The target is a gelsolin-like domain-containing protein from Protostomia, and the binder is a nanobody; both chains are numbered sequentially from their first residue.

Target sequence: MNRVDPAFARVDAKRAGFYVWRIENMQVVPIAKEFYGEFFRGDSYIVLSIKDVRGLDSHVHFWLGNDTSQDEAGVAAYKSVELDDLLGGSPVEHREVEGHESRRFLGYFPNGIK
Starting nanobody: QVQLVESGGGLVQAGGSLRLSCAASGFTSDFVLVHWYRQAPGKEREWVAAILLSNGNTHYADSVKGRFTISRDNAKNTVYLQMNSLKPEDTAVYYCNVVEWPVGTRAKRYWGQGTQVTVSS

Predicted structure:
């Protein structure tokens, strides 16, 4: 597949935005915004943050629940690179693991993650 | 220090086979994704295949599924791209690309120098 997953089609690379996807059955699935910050330990997720403060500043994270399978973790990583490529290689990529998330990642969720 | 050395390119007739190698070592993380990309003259670089080194899971572009196989030999720190049923449109410089995710820092992405594959009619 060369390389626009339909799940990423709604991403506007030229505007600030915040996007969360879940890996479901080896596929990337968008999450409704009302569920942002609800991460299940059996799953893997992709998070894209685009901020426009003195130019675009993009970060792609994949988040691995402690009970996610190696297969789902692999899909999360590979799709994160696909998303990075779609955005022209400019995003900074991050691996986040349940219980050991970066300060930047936690900062996206002012009421915490669940 | 990460080291990436590609090899195995060459000239082959349509329908033939080649195996590309990417010797890749020196990573500071156990979470490493190795890709093959290719770029034909006058075209944008396109992704071909990927393998996650920890579990061996593979992914392929639609244009190569069923013809190309990515694999690994962890003892030799080498990733292979077996290319079968080659077509003239497979002609390109093939690049090994590695992404690693070290703990506590941003991912690092490394590119090889490329190896030429030419498929003649």
């Amino acid at each position: 597949m060369n390389r626009v997953d339909p799940a990423f089609a709604r991403v506007d690379a030229k505007r600030a935005g915040f996007y969360v996807w879940r890996i479901e059955n080896m596929q990337v699935v968008p999450i409704a915004k009302e569920f942002y910050g609800e991460f299940f330990r059996g799953d893997s997720y992709i998070v894209l943050s685009i901020k426009d403060v003195r130019g675009l500043d993009s970060h792609v994270h994949f988040w691995l629940g402690n009970d996610t399978s190696q297969d789902e973790a692999g899909v999360a990583a590979y799709k994160s690179v696909e998303l990075d490529d779609l955005l022209g290689g400019s995003p900074v990529e991050h691996r986040e693991v349940e219980g050991h998330e970066s300060r930047r990642f936690l900062g996206y969720f002012p009421n915490g993650i669940k | 220090q990460v080291q990436l050395v590609e090899s195995g390119g060459g000239l082959v007739q349509a329908g033939g086979s080649l195996r590309l190698s990417c010797a890749a070592s020196g990573f500071t993380s156990d979470f490493v994704l190795v890709h093959w990309y290719r770029q034909a003259p006058g075209k944008e670089r396109e992704w071909v295949a990927a393998i996650l080194l920890s579990n061996g899971n593979t992914h392929y572009a639609d244009s190569v599924k069923g013809r190309f196989t990515i694999s690994r030999d962890n003892a030799k720190n080498t990733v292979y791209l077996q290319m079968n049923s080659l077509k003239p449109e497979d002609t390109a410089v093939y690049y090994c690309n590695v992404v690693e995710w070290p703990v506590g820092t941003r991912a690092k992405r490394y590119w090889g120098q490329g190896t030429q594959v030419t498929v003649s009619s």

No measured affinities underlie what follows: the structures and the binding outcomes alike are computed predictions.

The first candidate carries two mutations, Asp30 to Pro in CDR1 and Ala107 to Met in CDR3. In the starting design, which serves as the first parent, Asp30 only grazes target Arg95, while Ala107 lies against target Glu93 and pairs with it backbone to backbone. In the event of these two mutations, affinity for the target will probably decrease, and by a large margin, so the parent is retained. The model does not settle on a reliable placement for either new residue, so the contacts cannot explain the result. Proline's rigidity and methionine's bulk are both possible causes, and the pair cannot be separated.

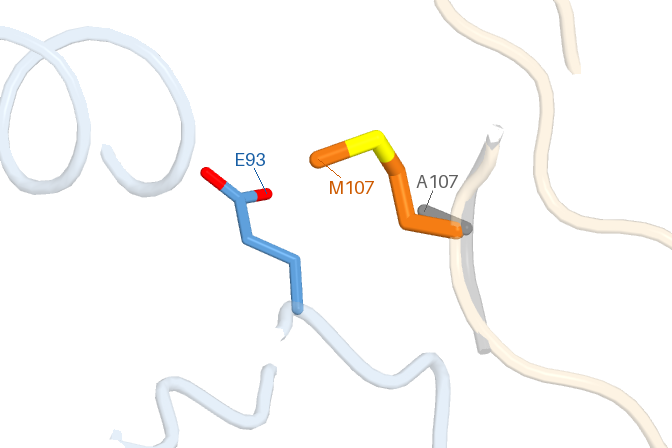
Close-up of Ala107 to Met beside target Glu93, with the old side chain in gray, the new one in orange and the target in blue. Here and below, any dashes link polar atoms that lie close in one sampled model; the text goes by what most predictions agree on, which may be fewer bonds.

The second candidate combines Arg106 to Pro with Arg109 to Lys, both in CDR3. In the parent, Arg106 rests against target Val92, and Arg109 forms salt bridges with target Asp84 and Asp85. The predicted binding verdict, with both mutations in the binder, is improved, and this candidate becomes the parent. Pro106 now touches target His94 as well as Val92, and Lys109 keeps the salt bridge to Asp84 but not the one to Asp85. Elsewhere, binder Tyr37 gains a hydrogen bond to target Arg3, while Val99 loses its contact with target Val81. Lysine preserves the positive charge that this acidic patch plausibly favors, though the gain cannot be assigned to either mutation.

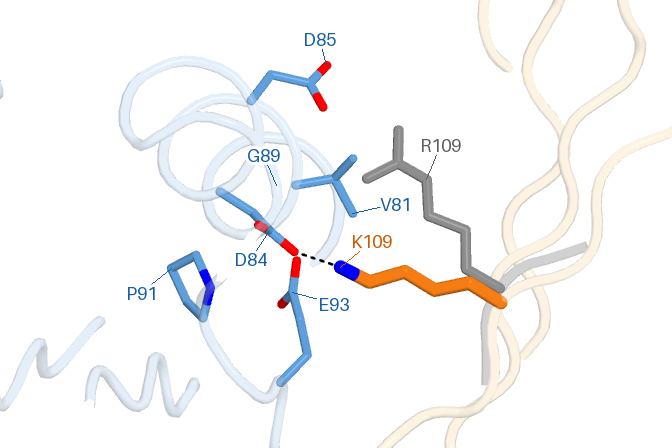
Close-up of Arg109 to Lys, with target Val81, Asp84, Asp85, Gly89, Pro91 and Glu93 drawn.

The next candidate has a single mutation, Val99 to His in CDR3. The parent's Val99 makes only marginal contact with target Val81. Computed scoring of Val99 to His against the target places it above the parent, which it replaces. His99 lies firmly against Val81 and hydrogen-bonds to target Glu93. Around it, binder Trp101 also gains a hydrogen bond to Glu93, and Lys109 now touches Glu93 and bonds to the backbone of target Pro91. A likely reason is that histidine offers both a ring for the valine and a polar group for the acid, where valine offers only a small nonpolar surface.

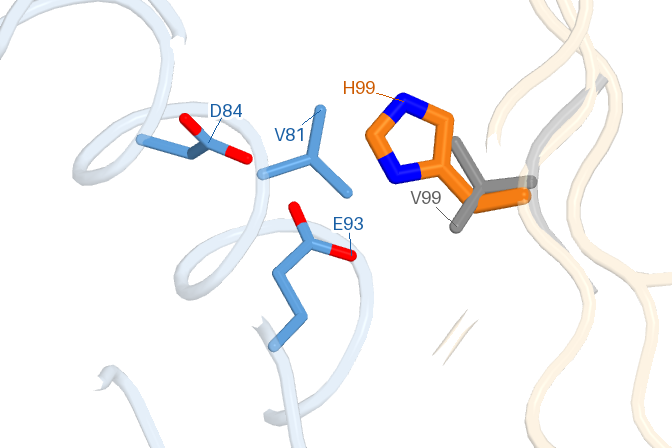
Close-up of Val99 to His, with target Val81, Asp84 and Glu93 drawn.

Asn55 to Leu in CDR2 and His99 to Gln in CDR3 come together in the following candidate. The parent's Asn55 hydrogen-bonds to the backbone of target Gln70 and His99 makes the contacts just described. In the event of this double mutation, affinity for the target will probably decrease, again by a large margin, and the parent stays. Leu55 still touches Gln70 but without the hydrogen bond. Gln99 keeps its bond to Glu93 yet loses Val81. Lys109 gains a salt bridge with Glu93, but hydrogen bonds from binder Tyr37, Trp47 and Trp101 to the target disappear. The loss of polar contacts is a plausible cause, shared between the two mutations in unknown proportion.

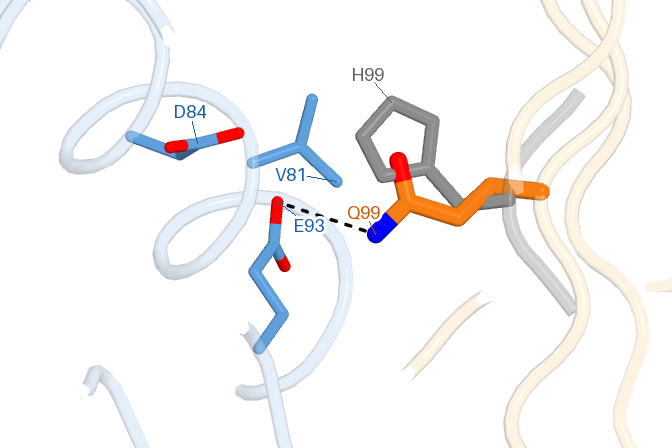
Close-up of His99 to Gln, with target Val81, Asp84 and Glu93 drawn.

Trp101 to Lys, in CDR3, is tested alone. In the parent, Trp101 spreads over target Phe62, Ala77, Val81, Glu93, His94 and Arg95, hydrogen-bonds to Glu93, and bonds to Arg95 through its own backbone. The predicted binding verdict for Trp101 to Lys is worsened, and heavily, so the parent is unchanged. Lys101 forms a salt bridge with Glu93, bonds to the backbone of Ala77 and keeps the backbone bond to Arg95, but of the broad contact surface only Phe62 remains. The new charge pairing apparently does not repay the lost aromatic surface.

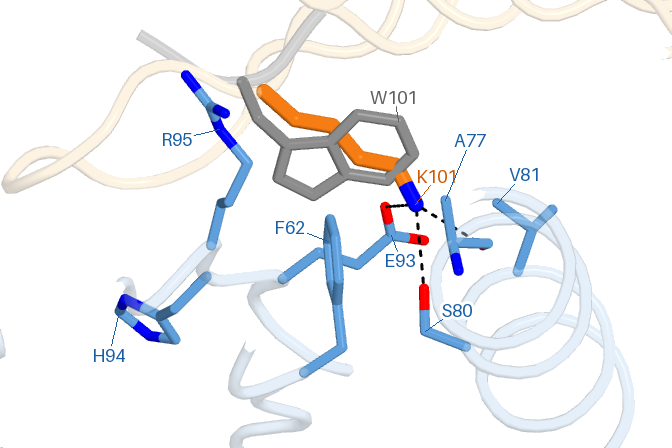
Close-up of Trp101 to Lys, with target Phe62, Ala77, Ser80, Val81, Glu93, His94 and Arg95 drawn.

Another candidate changes the same position differently, joining Trp101 to Phe with Pro102 to Asn. Trp101 has the broad contacts listed above, and Pro102 merely skims target Arg95. Computed scoring of the two mutations against the target places the candidate above the parent, and it takes over that role. Phe101 covers less of the target, touching Phe62, Glu93 and Arg95, and retains the backbone bond to Arg95; Asn102 skims Arg95 much as the proline does. The contacts shrink rather than grow, so they do not explain the gain, although phenylalanine does keep an aromatic ring at this site.

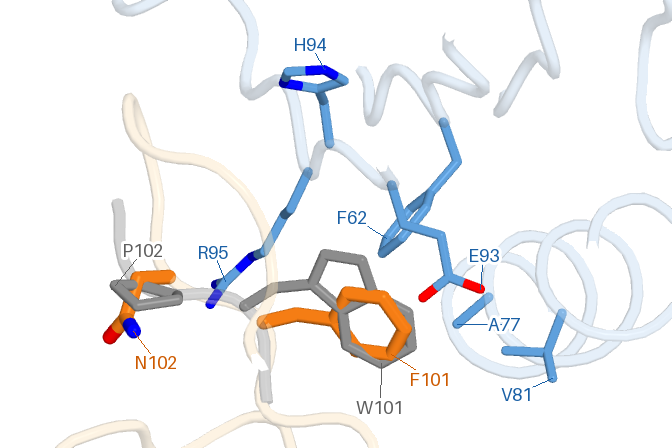
Close-up of Trp101 to Phe and Pro102 to Asn, with target Phe62, Ala77, Val81, Glu93, His94 and Arg95 drawn.

The mutations Leu33 to Pro in CDR1 and Gly104 to Arg in CDR3 are then made together. The parent's Leu33 sits against target Tyr78 and Val81, while Gly104 lies at the fringe near Arg95. In the event of this pair, affinity for the target will probably decrease sharply; the parent stands. Pro33 holds no lasting contact with the target. Arg104 reaches target His100 and bonds to its backbone, and binder His99 and Phe101 pick up contacts with Glu93 and Val81 respectively, but Tyr37 loses its bond to Arg3 and Glu46 its contact with target Asn2. Losing leucine's nonpolar contacts may be the cause, though Arg104 cannot be excluded.

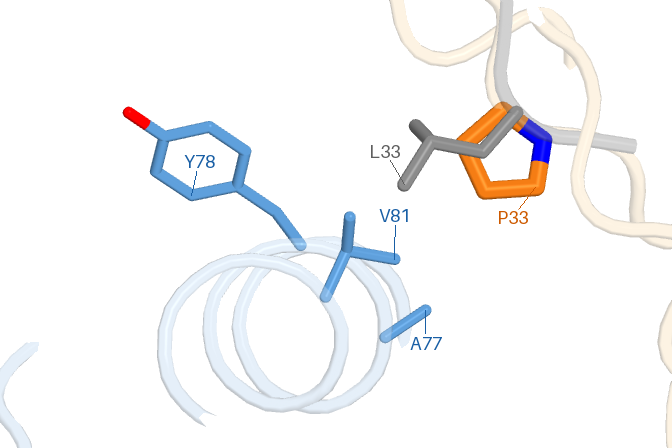
Close-up of Leu33 to Pro, with target Ala77, Tyr78 and Val81 drawn.

Asn57 to Asp, in CDR2, alters a residue that hydrogen-bonds to target Asp71 in the parent. The predicted binding verdict for Asn57 to Asp is steady, and the parent is kept. Asp57 places a negative charge near that of Asp71, which would ordinarily be unfavorable. The unchanged outcome suggests that this edge of the interface contributes little.

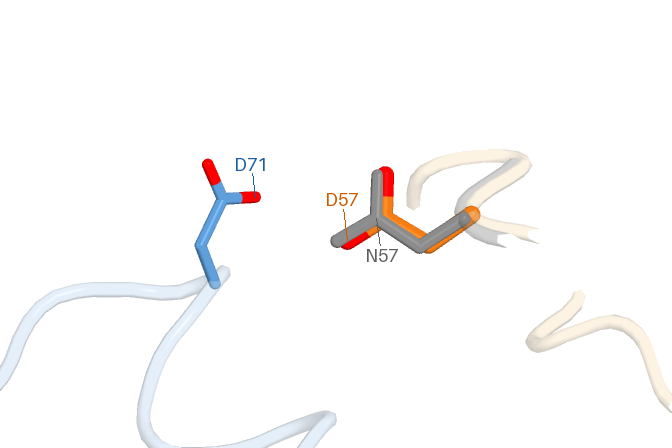
Close-up of Asn57 to Asp beside target Asp71.

The next mutation, Asn102 to Tyr, returns to CDR3, where the parent's Asn102 has only slight contact with target Arg95. Computed scoring of Asn102 to Tyr against the target places it level with the parent, which remains in use. Tyr102 has equally slight contact with Arg95, and the neighboring Phe101 loses its backbone bond to that residue. A side chain with so little contact probably has little influence.

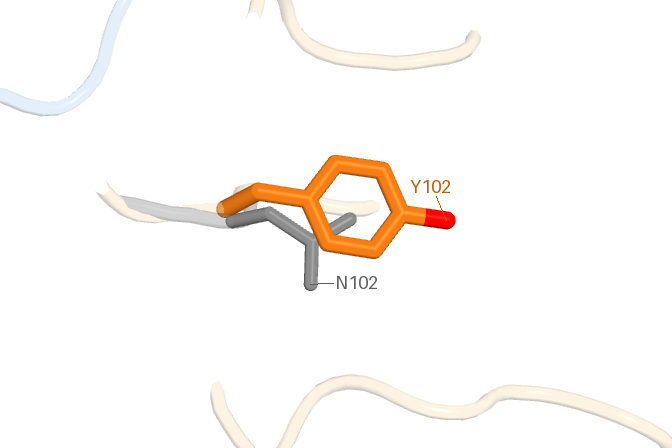
Close-up of Asn102 to Tyr, where no target residue is near enough to be drawn.

Asn57 to Ser revisits the CDR2 residue that hydrogen-bonds to target Asp71. In the event of Asn57 to Ser, affinity for the target will probably stay put, and the parent does too. Ser57, with its shorter side chain, makes no lasting contact with the target. As with aspartate here, the asparagine's hydrogen bond appears dispensable.

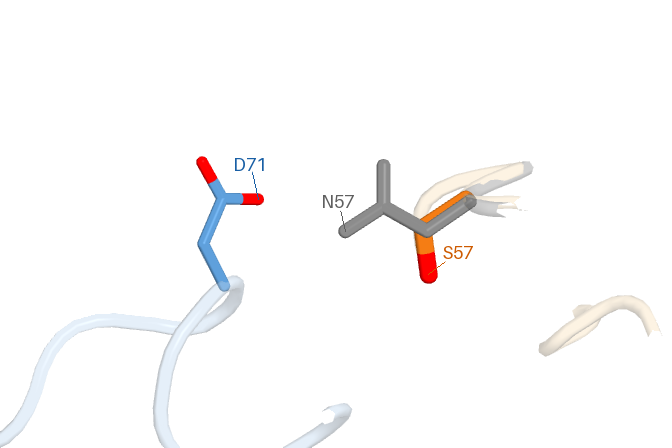
Close-up of Asn57 to Ser beside target Asp71.

A further double mutant pairs Leu52 to Phe in CDR2 with Phe101 to Ala in CDR3. Leu52 just reaches target Gly74 in the parent, whereas Phe101 contacts Phe62, Glu93 and Arg95 and makes its backbone bond to Arg95. The predicted binding verdict for the pair is much worsened, and the parent is not replaced. Phe52 settles against Gly74 and binder Phe31 gains target Leu64, but Ala101 loses Glu93, and Tyr37 loses its bond to Arg3. Ala101 still has the backbone bond, so the missing ring is the likelier cause, with some doubt left by Phe52.

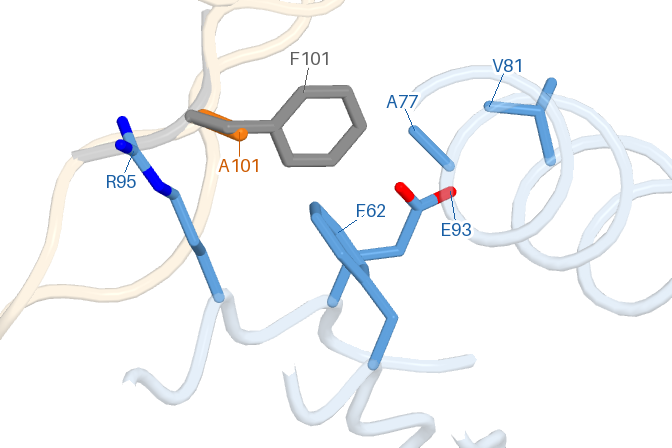
Close-up of Phe101 to Ala, with target Phe62, Ala77, Val81, Glu93 and Arg95 drawn.

Phe31 to Leu, in CDR1, is a single mutation at a residue that touches target Phe62, Ala73, Ala77 and Arg95. Computed scoring of Phe31 to Leu against the target places it level with the parent, which is retained. Leu31 keeps Phe62 and Arg95 but gives up both alanines, while binder Phe101 gains Ala77. Leucine is also nonpolar, which may be all this position requires.

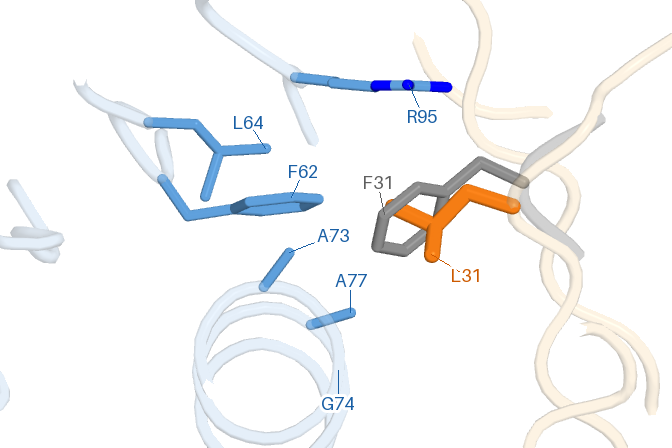
Close-up of Phe31 to Leu, with target Phe62, Leu64, Ala73, Gly74, Ala77 and Arg95 drawn.

Ser29 to Pro in CDR1 and Ala107 to Lys in CDR3 form another pair. The parent's Ser29 is only in marginal contact with Arg95, and Ala107 has its backbone pairing with Glu93. In the event of these mutations, affinity for the target will probably decrease greatly, leaving the parent in place. Lys107 keeps the backbone pairing and adds salt bridges with Asp84 and Glu93, while Pro29 has no durable contact. Meanwhile binder His35 loses Val81, and Tyr37 loses both its bond to Arg3 and its contact with Asp85. The local gains do not explain the fall; the losses nearby may.

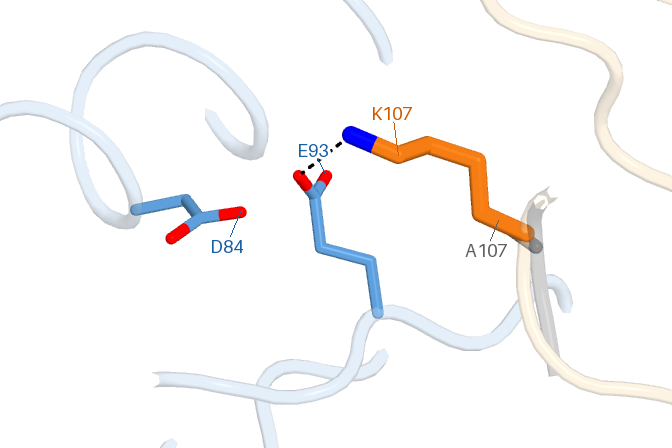
Close-up of Ala107 to Lys, with target Asp84 and Glu93 drawn.

Asn55 to Ser concerns a CDR2 residue that, in the current parent, only brushes target Gln70 and Asp71. The predicted binding verdict for Asn55 to Ser is steady, and the parent is carried forward. Ser55 brushes Gln70 alone. Both side chains are small and polar, and neither seems to matter much here.

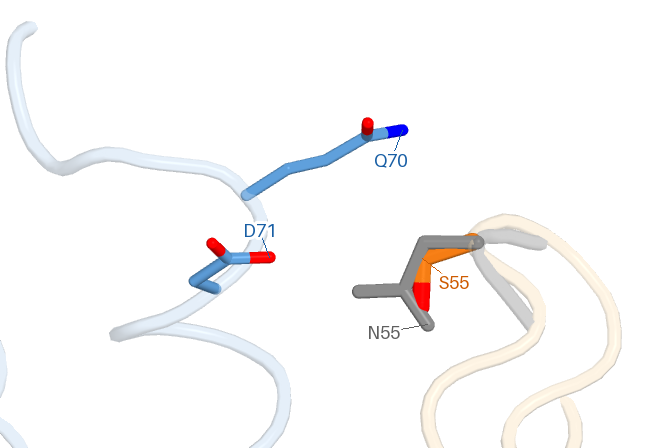
Close-up of Asn55 to Ser, with target Gln70 and Asp71 drawn.

Leu33 to Trp in CDR1 is joined by Ala107 to Tyr in CDR3. The parent's Leu33 lies against Tyr78 and Val81, and Ala107 against Glu93. Computed scoring of the pair against the target places it far below the parent, which is kept. Neither new residue is placed reliably by the model, so the contacts offer no explanation. Both side chains are much larger than those they replace, and crowding is a reasonable suspicion.

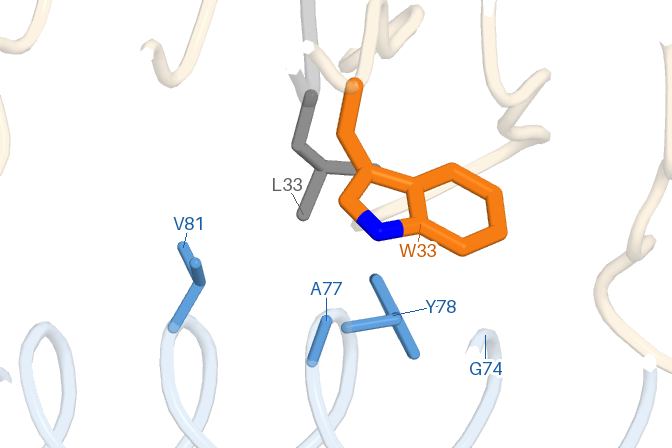
Close-up of Leu33 to Trp, with target Gly74, Ala77, Tyr78 and Val81 drawn.

Phe101 to Val tests the central CDR3 position alone, against a parent whose Phe101 touches Phe62, Glu93 and Arg95 and bonds to Arg95 through its backbone. In the event of Phe101 to Val, affinity for the target will probably decrease by a large margin, and the parent holds. Val101 still touches Phe62 and Arg95 but loses Glu93 and the backbone bond, and Trp47 loses its backbone bond to Asn2. Valine is nonpolar but smaller and without a ring, which suggests that hydrophobic character alone is not enough.

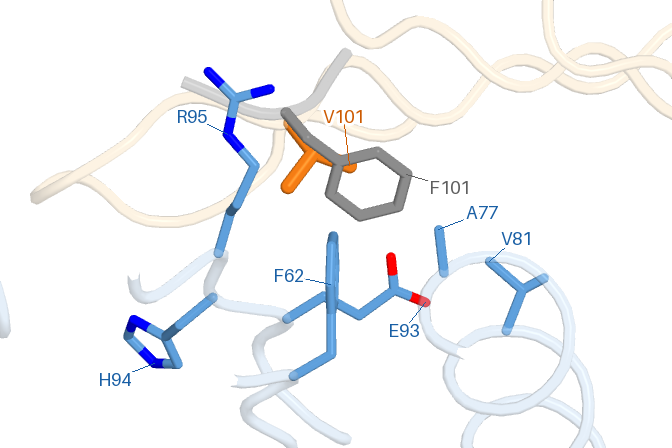
Close-up of Phe101 to Val, with target Phe62, Ala77, Val81, Glu93, His94 and Arg95 drawn.

The best design overall is therefore the candidate that joins Trp101 to Phe with Pro102 to Asn, on top of Val99 to His, Arg106 to Pro and Arg109 to Lys. It is predicted to bind far better than the starting nanobody.

Final nanobody: QVQLVESGGGLVQAGGSLRLSCAASGFTSDFVLVHWYRQAPGKEREWVAAILLSNGNTHYADSVKGRFTISRDNAKNTVYLQMNSLKPEDTAVYYCNVHEFNVGTPAKKYWGQGTQVTVSS

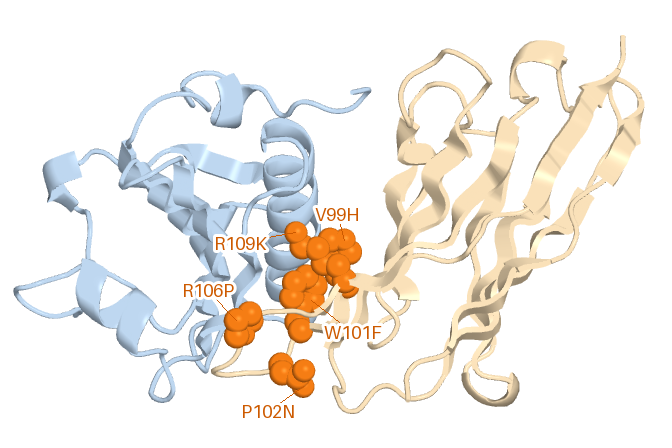
The whole final complex, with the target in pale blue, the binder in pale orange and the side chains that differ from the start as orange spheres.

Taken together, the predictions favor a binder that sets an aromatic side chain at position 101 against target Phe62, Glu93 and Arg95. Tryptophan and phenylalanine both serve there, whereas lysine and valine, each tested alone, fall far behind, as does alanine in a pair. Position 99 favors histidine, which meets both Val81 and Glu93; glutamine fares badly, but only alongside a second mutation. Position 109 suits a positive charge facing Asp84 and its acidic neighbors, although arginine and lysine are never compared in isolation. Position 31 accepts phenylalanine or leucine, so a nonpolar side chain appears sufficient.

Two positions call for caution. Leu33, against Tyr78 and Val81, is best left alone, since proline and tryptophan both accompany large predicted losses. The same holds for the small Ala107 beside Glu93, where methionine, lysine and tyrosine all do. Every one of these changes has a partner, so the evidence is suggestive rather than clean. Positions 55, 57 and 102 tolerate the single substitutions tried and promise little gain. What the predictions advise against is giving up the ring at position 101, even for a new salt bridge, and judging a mutation by its added contacts alone.